# Reshaping a minibinder's interface with an archaeal PadR regulator

Let's begin with the starting design, a 63-residue minibinder that lays two helices against its target, an archaeal transcriptional regulator of the PadR family.

Target: MLEEKRRGGMRFVILDILRDEELHGYGIAEKIEKIYGIEKPSSGLIYPILSKLKDEGLVEVCRRGDRDKKIYHITEKGLRYLEEHREELNDVKNILHNLGEFHRLGGHELMDTMHYLLKQMDEMSDEKKRRISEAIKEFTKKLRFIIDFSDINE

Starting design: MKKKDKSYLREFFKEVYDHALKKYLKLEEEKKYSGNKEEIEEEMKKAFRQIMEALLVLKILKQ

On the binder's first helix, Y8, L9, F12 and F13 meet a largely nonpolar stretch of the target that includes G9, M10, V92, I95, L96 and L99. On the second, F48, R49, M52 and E53 gather around the target's M111 and H115. Salt bridges link the binder's K6, E41 and R49 to the target's D91, K119, and E39 and D112, respectively.

All the structures are computed, and every effect comes from comparing predicted interfaces rather than from measurement. Each mutant is made from the best design so far, which we'll call the working design, and is compared with it.

## 1. K6→V and F12→I

With K6→V and F12→I, predicted binding weakens sharply. The binder's K6 pairs with the target's D91, and its F12 rests on the target's G9, M10, V92 and L96. Valine has no charge, and isoleucine is shorter than phenylalanine, so either could be at fault. The mutant has no reliable placement, leaving us no new contacts to read.

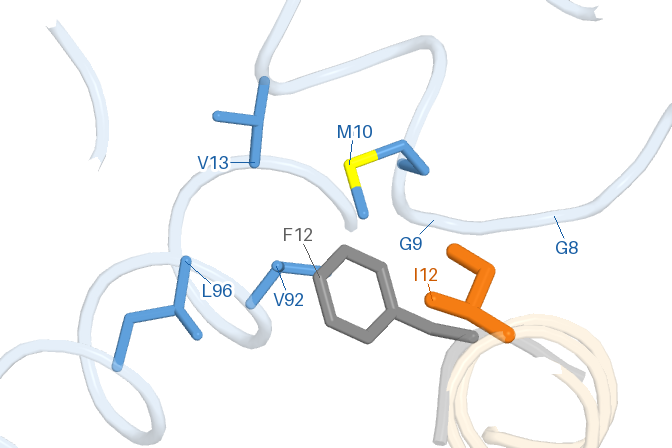
F12→I, laid onto the earlier design's pose near target G9, M10, V92 and L96, with the old side chain gray, the new one orange and target residues blue. Throughout, dashed lines are the polar contacts of just the one model drawn; the discussion ignores those that don't recur across predictions.

## 2. Y8→I and K46→G

Once Y8→I and K46→G are introduced, the modelled interaction falls off steeply, and the binder's position is again uncertain. Y8 contacts the target's G8, F12, E88 and V92 and hydrogen-bonds to D91, which an isoleucine side chain cannot do. Glycine gives up K46's contact with target E39 and may loosen the second helix. We can't separate these costs.

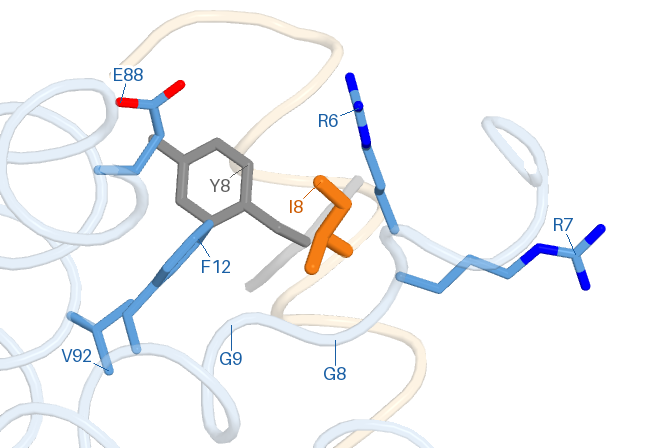
Y8→I beside target G8, G9, F12, E88 and V92.

## 3. F12→I and L56→M

The effect of F12→I and L56→M is a reduction in predicted target engagement. The binder's L56 only grazes target M111, and the mutant yields no trustworthy pose. Isoleucine at 12 now appears in two setbacks. Its branch next to the backbone may fit poorly on the surface around target G9 and M10, though neither mutant tests it alone.

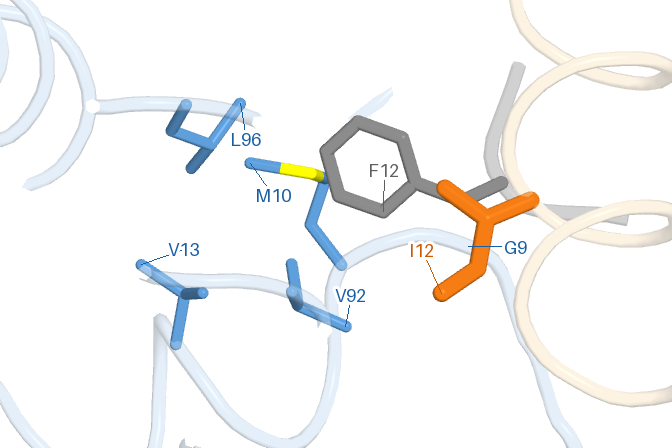
F12→I near target G9, M10, V92 and L96.

## 4. F12→M and I60→M

With F12→M and I60→M, predicted binding improves greatly. The binder's M12 keeps all the phenylalanine's partners and adds target G8. M60 reaches target I95, where isoleucine made no lasting contact. Methionine is long, unbranched and flexible, so it plausibly molds to these surfaces, but we can't apportion the gain. Both mutations enter the working design.

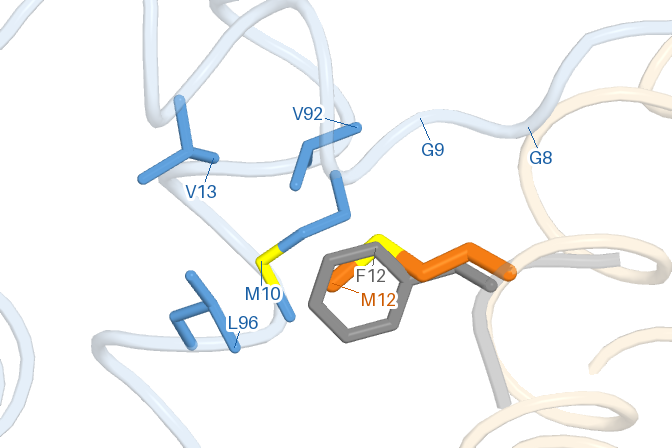
F12→M among target G8, G9, M10, V92 and L96.

## 5. L56→M and M60→I

Once L56→M and M60→I are introduced, the computed interaction is essentially unaltered. The binder's position 56 moves from brushing target M111 to resting on F102, while position 60 lets go of I95. One nonpolar contact may offset the other, or both may matter little. We keep L56 and M60.

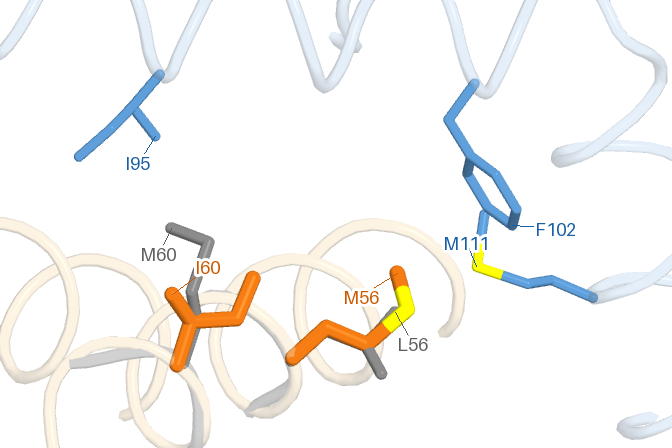
L56→M and M60→I with target I95, F102 and M111.

## 6. Y8→L and K45→I

Under Y8→L and K45→I, predicted engagement is greatly reduced. Leucine still touches the target's F12 and E88, and adds R6, but loses V92 and the hydrogen bonds to D91 and the G9 backbone. The binder's K6 also loses its salt bridge to D91. At 45, a lysine lying against target D112 becomes an uncharged residue that hardly reaches it. Both sites lose a polar partner for an aspartate, so both may contribute.

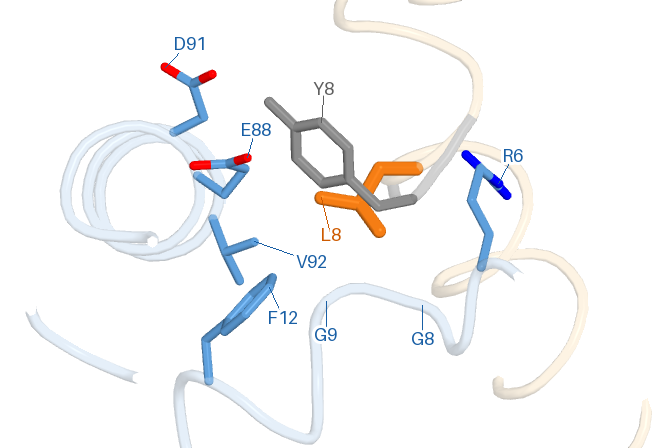
Y8→L near target R6, G9, F12, E88, D91 and V92.

## 7. H19→D

With H19→D, predicted binding improves. In the working design, the histidine leans on the target's G44 and L45. Aspartate trades that for a hydrogen bond to target S42, just ahead of a helix. Helix starts often welcome a negative charge, which may help here. This time a single mutation earns the credit, and we carry D19 forward.

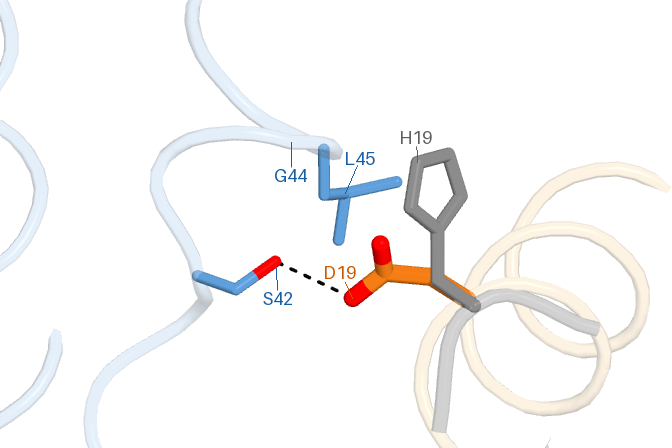
H19→D beside target S42, G44 and L45.

## 8. M44→Q and E53→S

Once M44→Q and E53→S are introduced, the modelled interaction stays about level. Neither residue at binder position 44 has a regular target partner. At 53, serine keeps target L99, drops M111 and hydrogen-bonds to H103 instead of H108. Elsewhere, the binder's E11 and F13 pick up target R6 and L96. One histidine partner may be as good as another, and the working design stands.

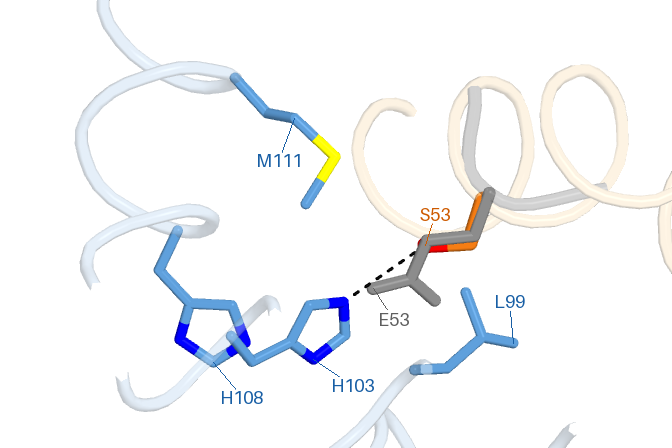
E53→S among target L99, H103, H108 and M111.

## 9. E39→K and E53→S

With the binder carrying E39→K and E53→S, predicted engagement is comparable to the working design's. Its position 39 stays clear of the target with either charge, which probably explains why the reversal is tolerated. S53 again touches target L99 and bonds to H103. The extra contacts with target R6 and L96 recur, joined by binder D19 on target L45, without evident benefit.

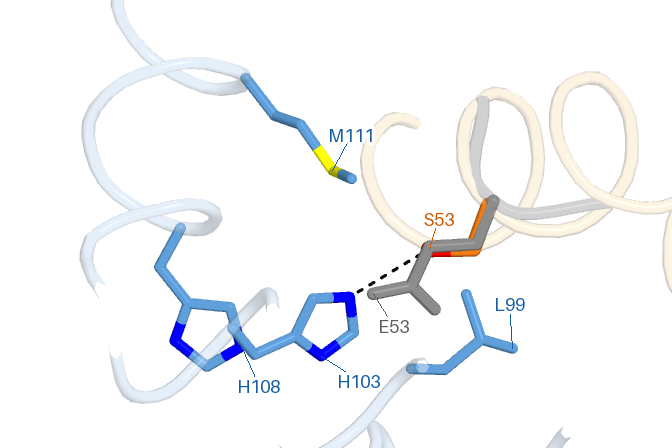
E53→S with target L99, H103, H108 and M111.

## 10. F13→M and Q50→L

With F13→M and Q50→L, predicted binding weakens. The binder's F13 covers target I95 and L99, whereas methionine holds on to neither, and neighboring M12 loses target L96. Leucine at 50 still meets target E39 but lacks glutamine's amide, so the hydrogen bond to the target's K40 backbone goes. Either loss could explain the decline.

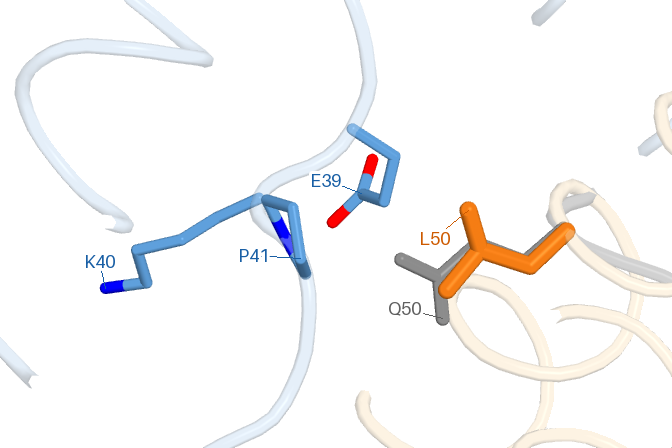
Q50→L against target E39, K40 and P41.

## 11. K45→R and E53→S

Once K45→R and E53→S are introduced, the computed interaction barely changes. Arginine preserves the binder's positive charge against target D112, and serine repeats its switch from target H108 to H103. That's three level results containing S53, suggesting that this position doesn't need glutamate's length or charge. We keep neither mutation.

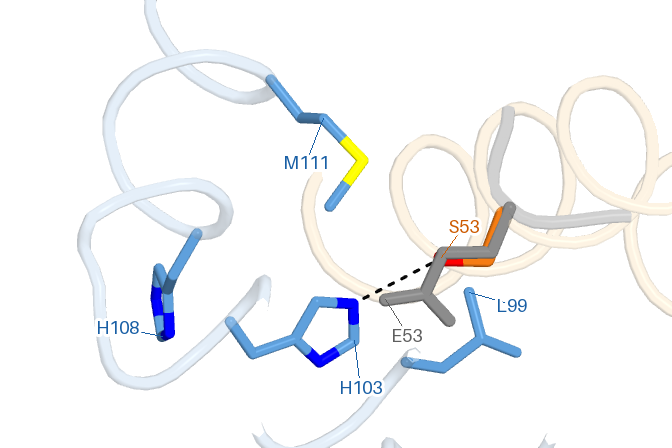
E53→S near target L99, H103, H108 and M111.

## 12. K45→R

For K45→R alone, predicted engagement matches the working design's. Both long, basic side chains lie against target D112, and they appear interchangeable. The binder's E11 also touches target R6, to no clear advantage, so K45 stays.

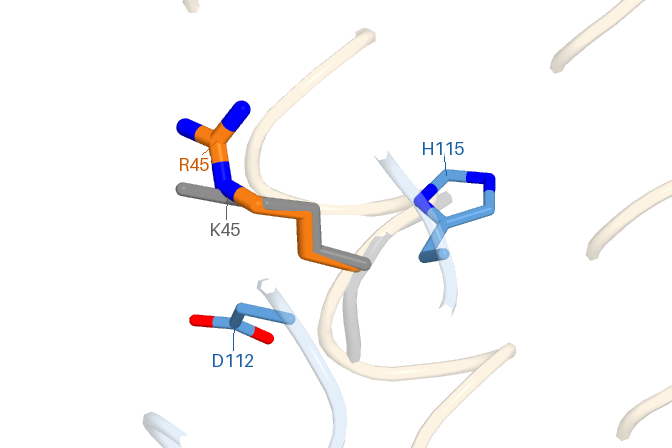
K45→R beside target D112 and H115.

## 13. D19→N and R49→A

With D19→N and R49→A, predicted binding weakens. Asparagine keeps the hydrogen bond to target S42, adds one to the G44 backbone and touches L45. Alanine retains only target M111, giving up arginine's salt bridges to E39 and D112 and its contact with H108. Those bridges are the likelier cost, although the lost charge at binder position 19 could also count.

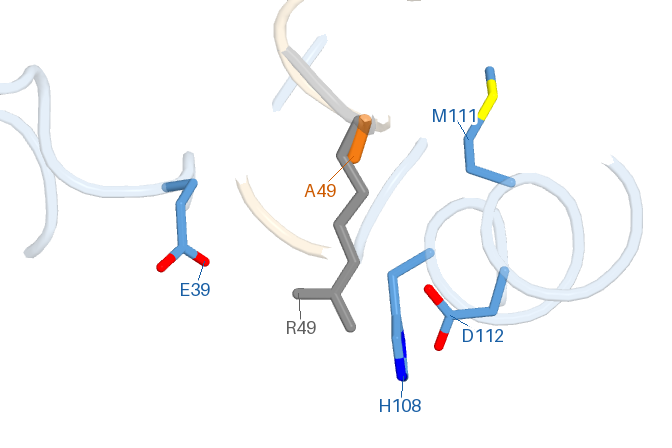
R49→A among target E39, H108, M111 and D112.

## 14. Y8→V

Once Y8→V is introduced, the modelled interaction weakens. Valine keeps the backbone hydrogen bond to target G9 and still touches target F12 and E88. But it no longer reaches D91 or V92, and it has no hydroxyl to offer D91. With this mutation isolated, we can infer that tyrosine's reach, its polar tip or both matter.

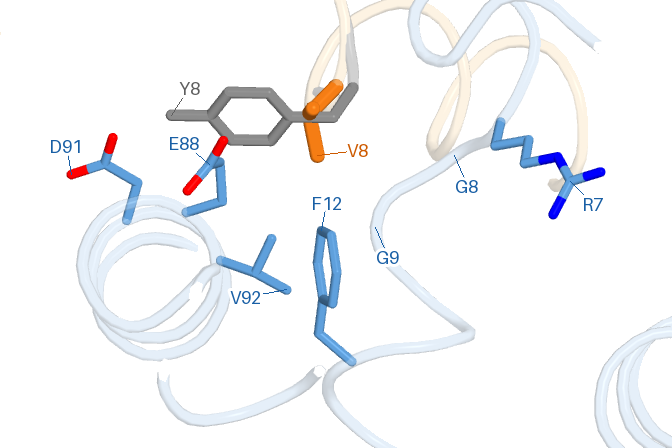
Y8→V near target G9, F12, E88, D91 and V92.

## 15. R49→N and M60→I

The pair R49→N and M60→I lowers predicted engagement. Asparagine touches target M111 and hydrogen-bonds to D112, but cannot replace arginine's two salt bridges. The binder's M60 only skims target I95 in the current working design, and isoleucine loses even that. Suspicion again falls mainly on position 49, though it hasn't been changed alone.

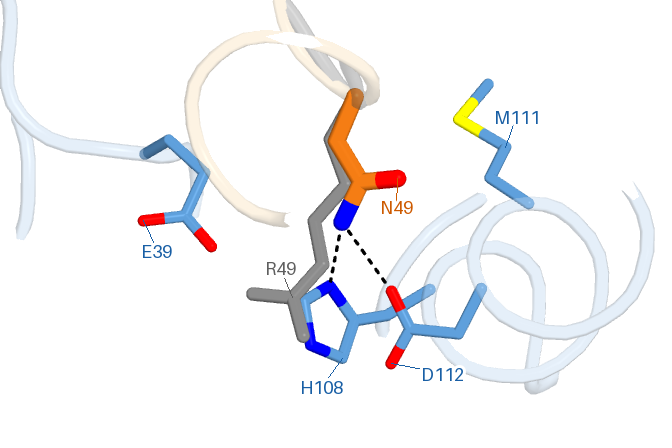
R49→N with target E39, H108, M111 and D112.

## 16. Y8→L and F13→M

With Y8→L and F13→M, predicted binding drops steeply, and no dependable pose emerges. The binder gives up both the tyrosine that bonds to target D91 and the phenylalanine that covers target I95 and L99. Each substitution has featured in an earlier decline, and together they may leave the first helix too little to hold on with.

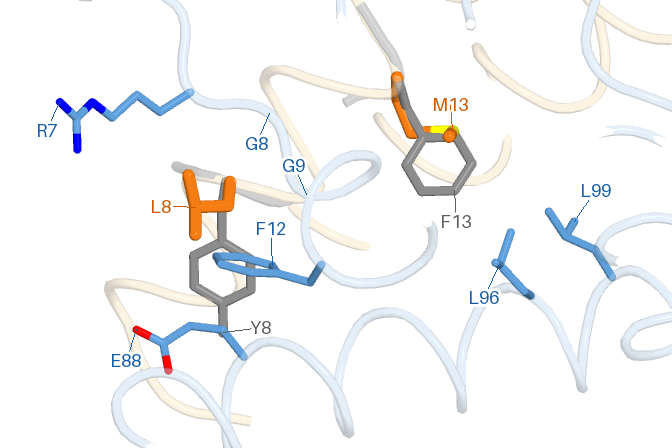
Y8→L and F13→M, laid onto the earlier design's pose near target G9, F12, E88, L96 and L99.

## 17. F13→I

Once F13→I is introduced, the computed interaction weakens dramatically. Isoleucine keeps neither target I95 nor L99. Notice how the losses spread: the binder's Y8, M12 and Y24 lose packing against target D91, L96 and H115, respectively. Since methionine also misses this patch, being nonpolar seems insufficient. The broad ring probably helps seat the whole helix.

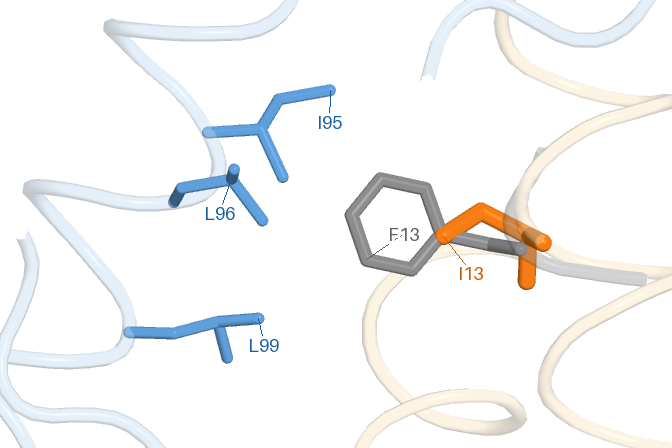
F13→I facing target I95, L96 and L99.

## 18. Y8→V and K45→R

With Y8→V and K45→R together, expected engagement is reduced. Valine again falls short of target D91 and V92, and the binder's K6 loses its salt bridge to D91. Arginine stays against target D112. Having seen each mutation alone, we can reasonably trace this decline to the valine.

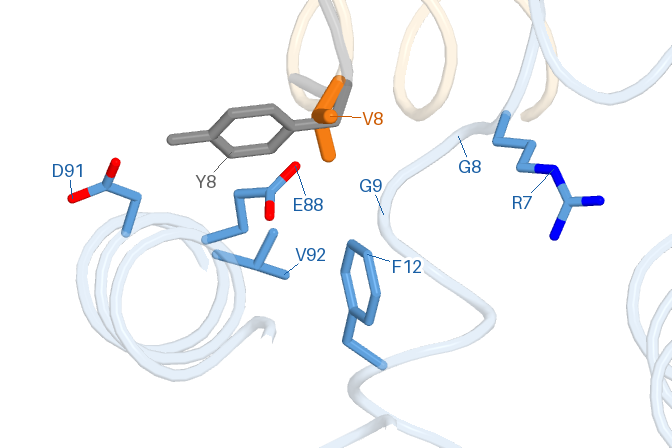
Y8→V beside target G9, F12, E88, D91 and V92.

## 19. K23→R and L56→M

With K23→R and L56→M, predicted binding improves. Arginine reaches target S42, where lysine had no consistent partner, and M56 settles on target F102, an aromatic ring of the kind methionine often packs well against. The binder's E11 also gains target R6, and its Q50 adds a hydrogen bond to the target's E39 backbone. Neither mutation is isolated, so they share the credit, and we keep both.

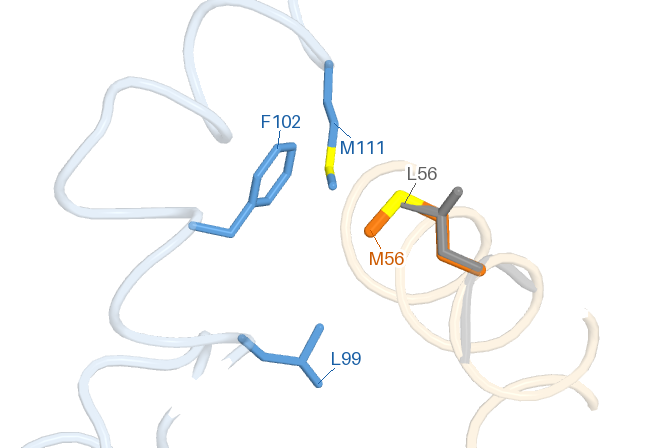
L56→M near target L99, F102 and M111.

## What this target wants

That brings us to the best design overall, which carries F12→M, H19→D, K23→R, L56→M and I60→M. Its interface is modelled with confidence, and its predicted binding is far better than the starting design's.

Final design: MKKKDKSYLREMFKEVYDDALKRYLKLEEEKKYSGNKEEIEEEMKKAFRQIMEALMVLKMLKQ

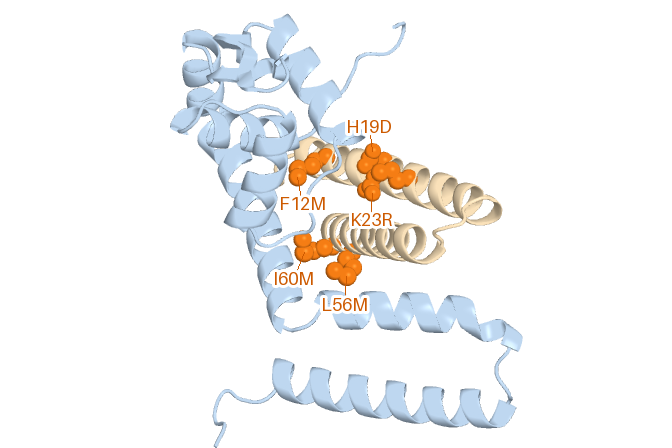
The final complex, with the target pale blue, the binder pale orange and the side chains that differ from the start as orange spheres.

The predictions favor two aromatic anchors on the binder's first helix: Y8, spanning target F12, E88 and V92 while hydrogen-bonding to D91, and F13, covering target I95 and L99. Between them, they favor flexible methionine at 12, against target G8, G9, M10, V92 and L96. Farther along, they prefer aspartate to histidine at 19, bonded to target S42, with arginine at 23 a possible helper.

On the second helix, they favor keeping R49 between the target's acidic E39 and D112, and Q50 bonded to the nearby target backbone. Methionines at 56 and 60 extend the nonpolar contact to target F102 and I95. This evidence comes from paired mutations, so it is less certain. There appears to be freedom at binder positions 39 and 44, for serine at 53, and for lysine or arginine at 45.

Above all, the predictions argue against replacing the aromatics at 8 and 13 with aliphatic side chains, and more tentatively against isoleucine at 12 or a short, neutral residue at 49.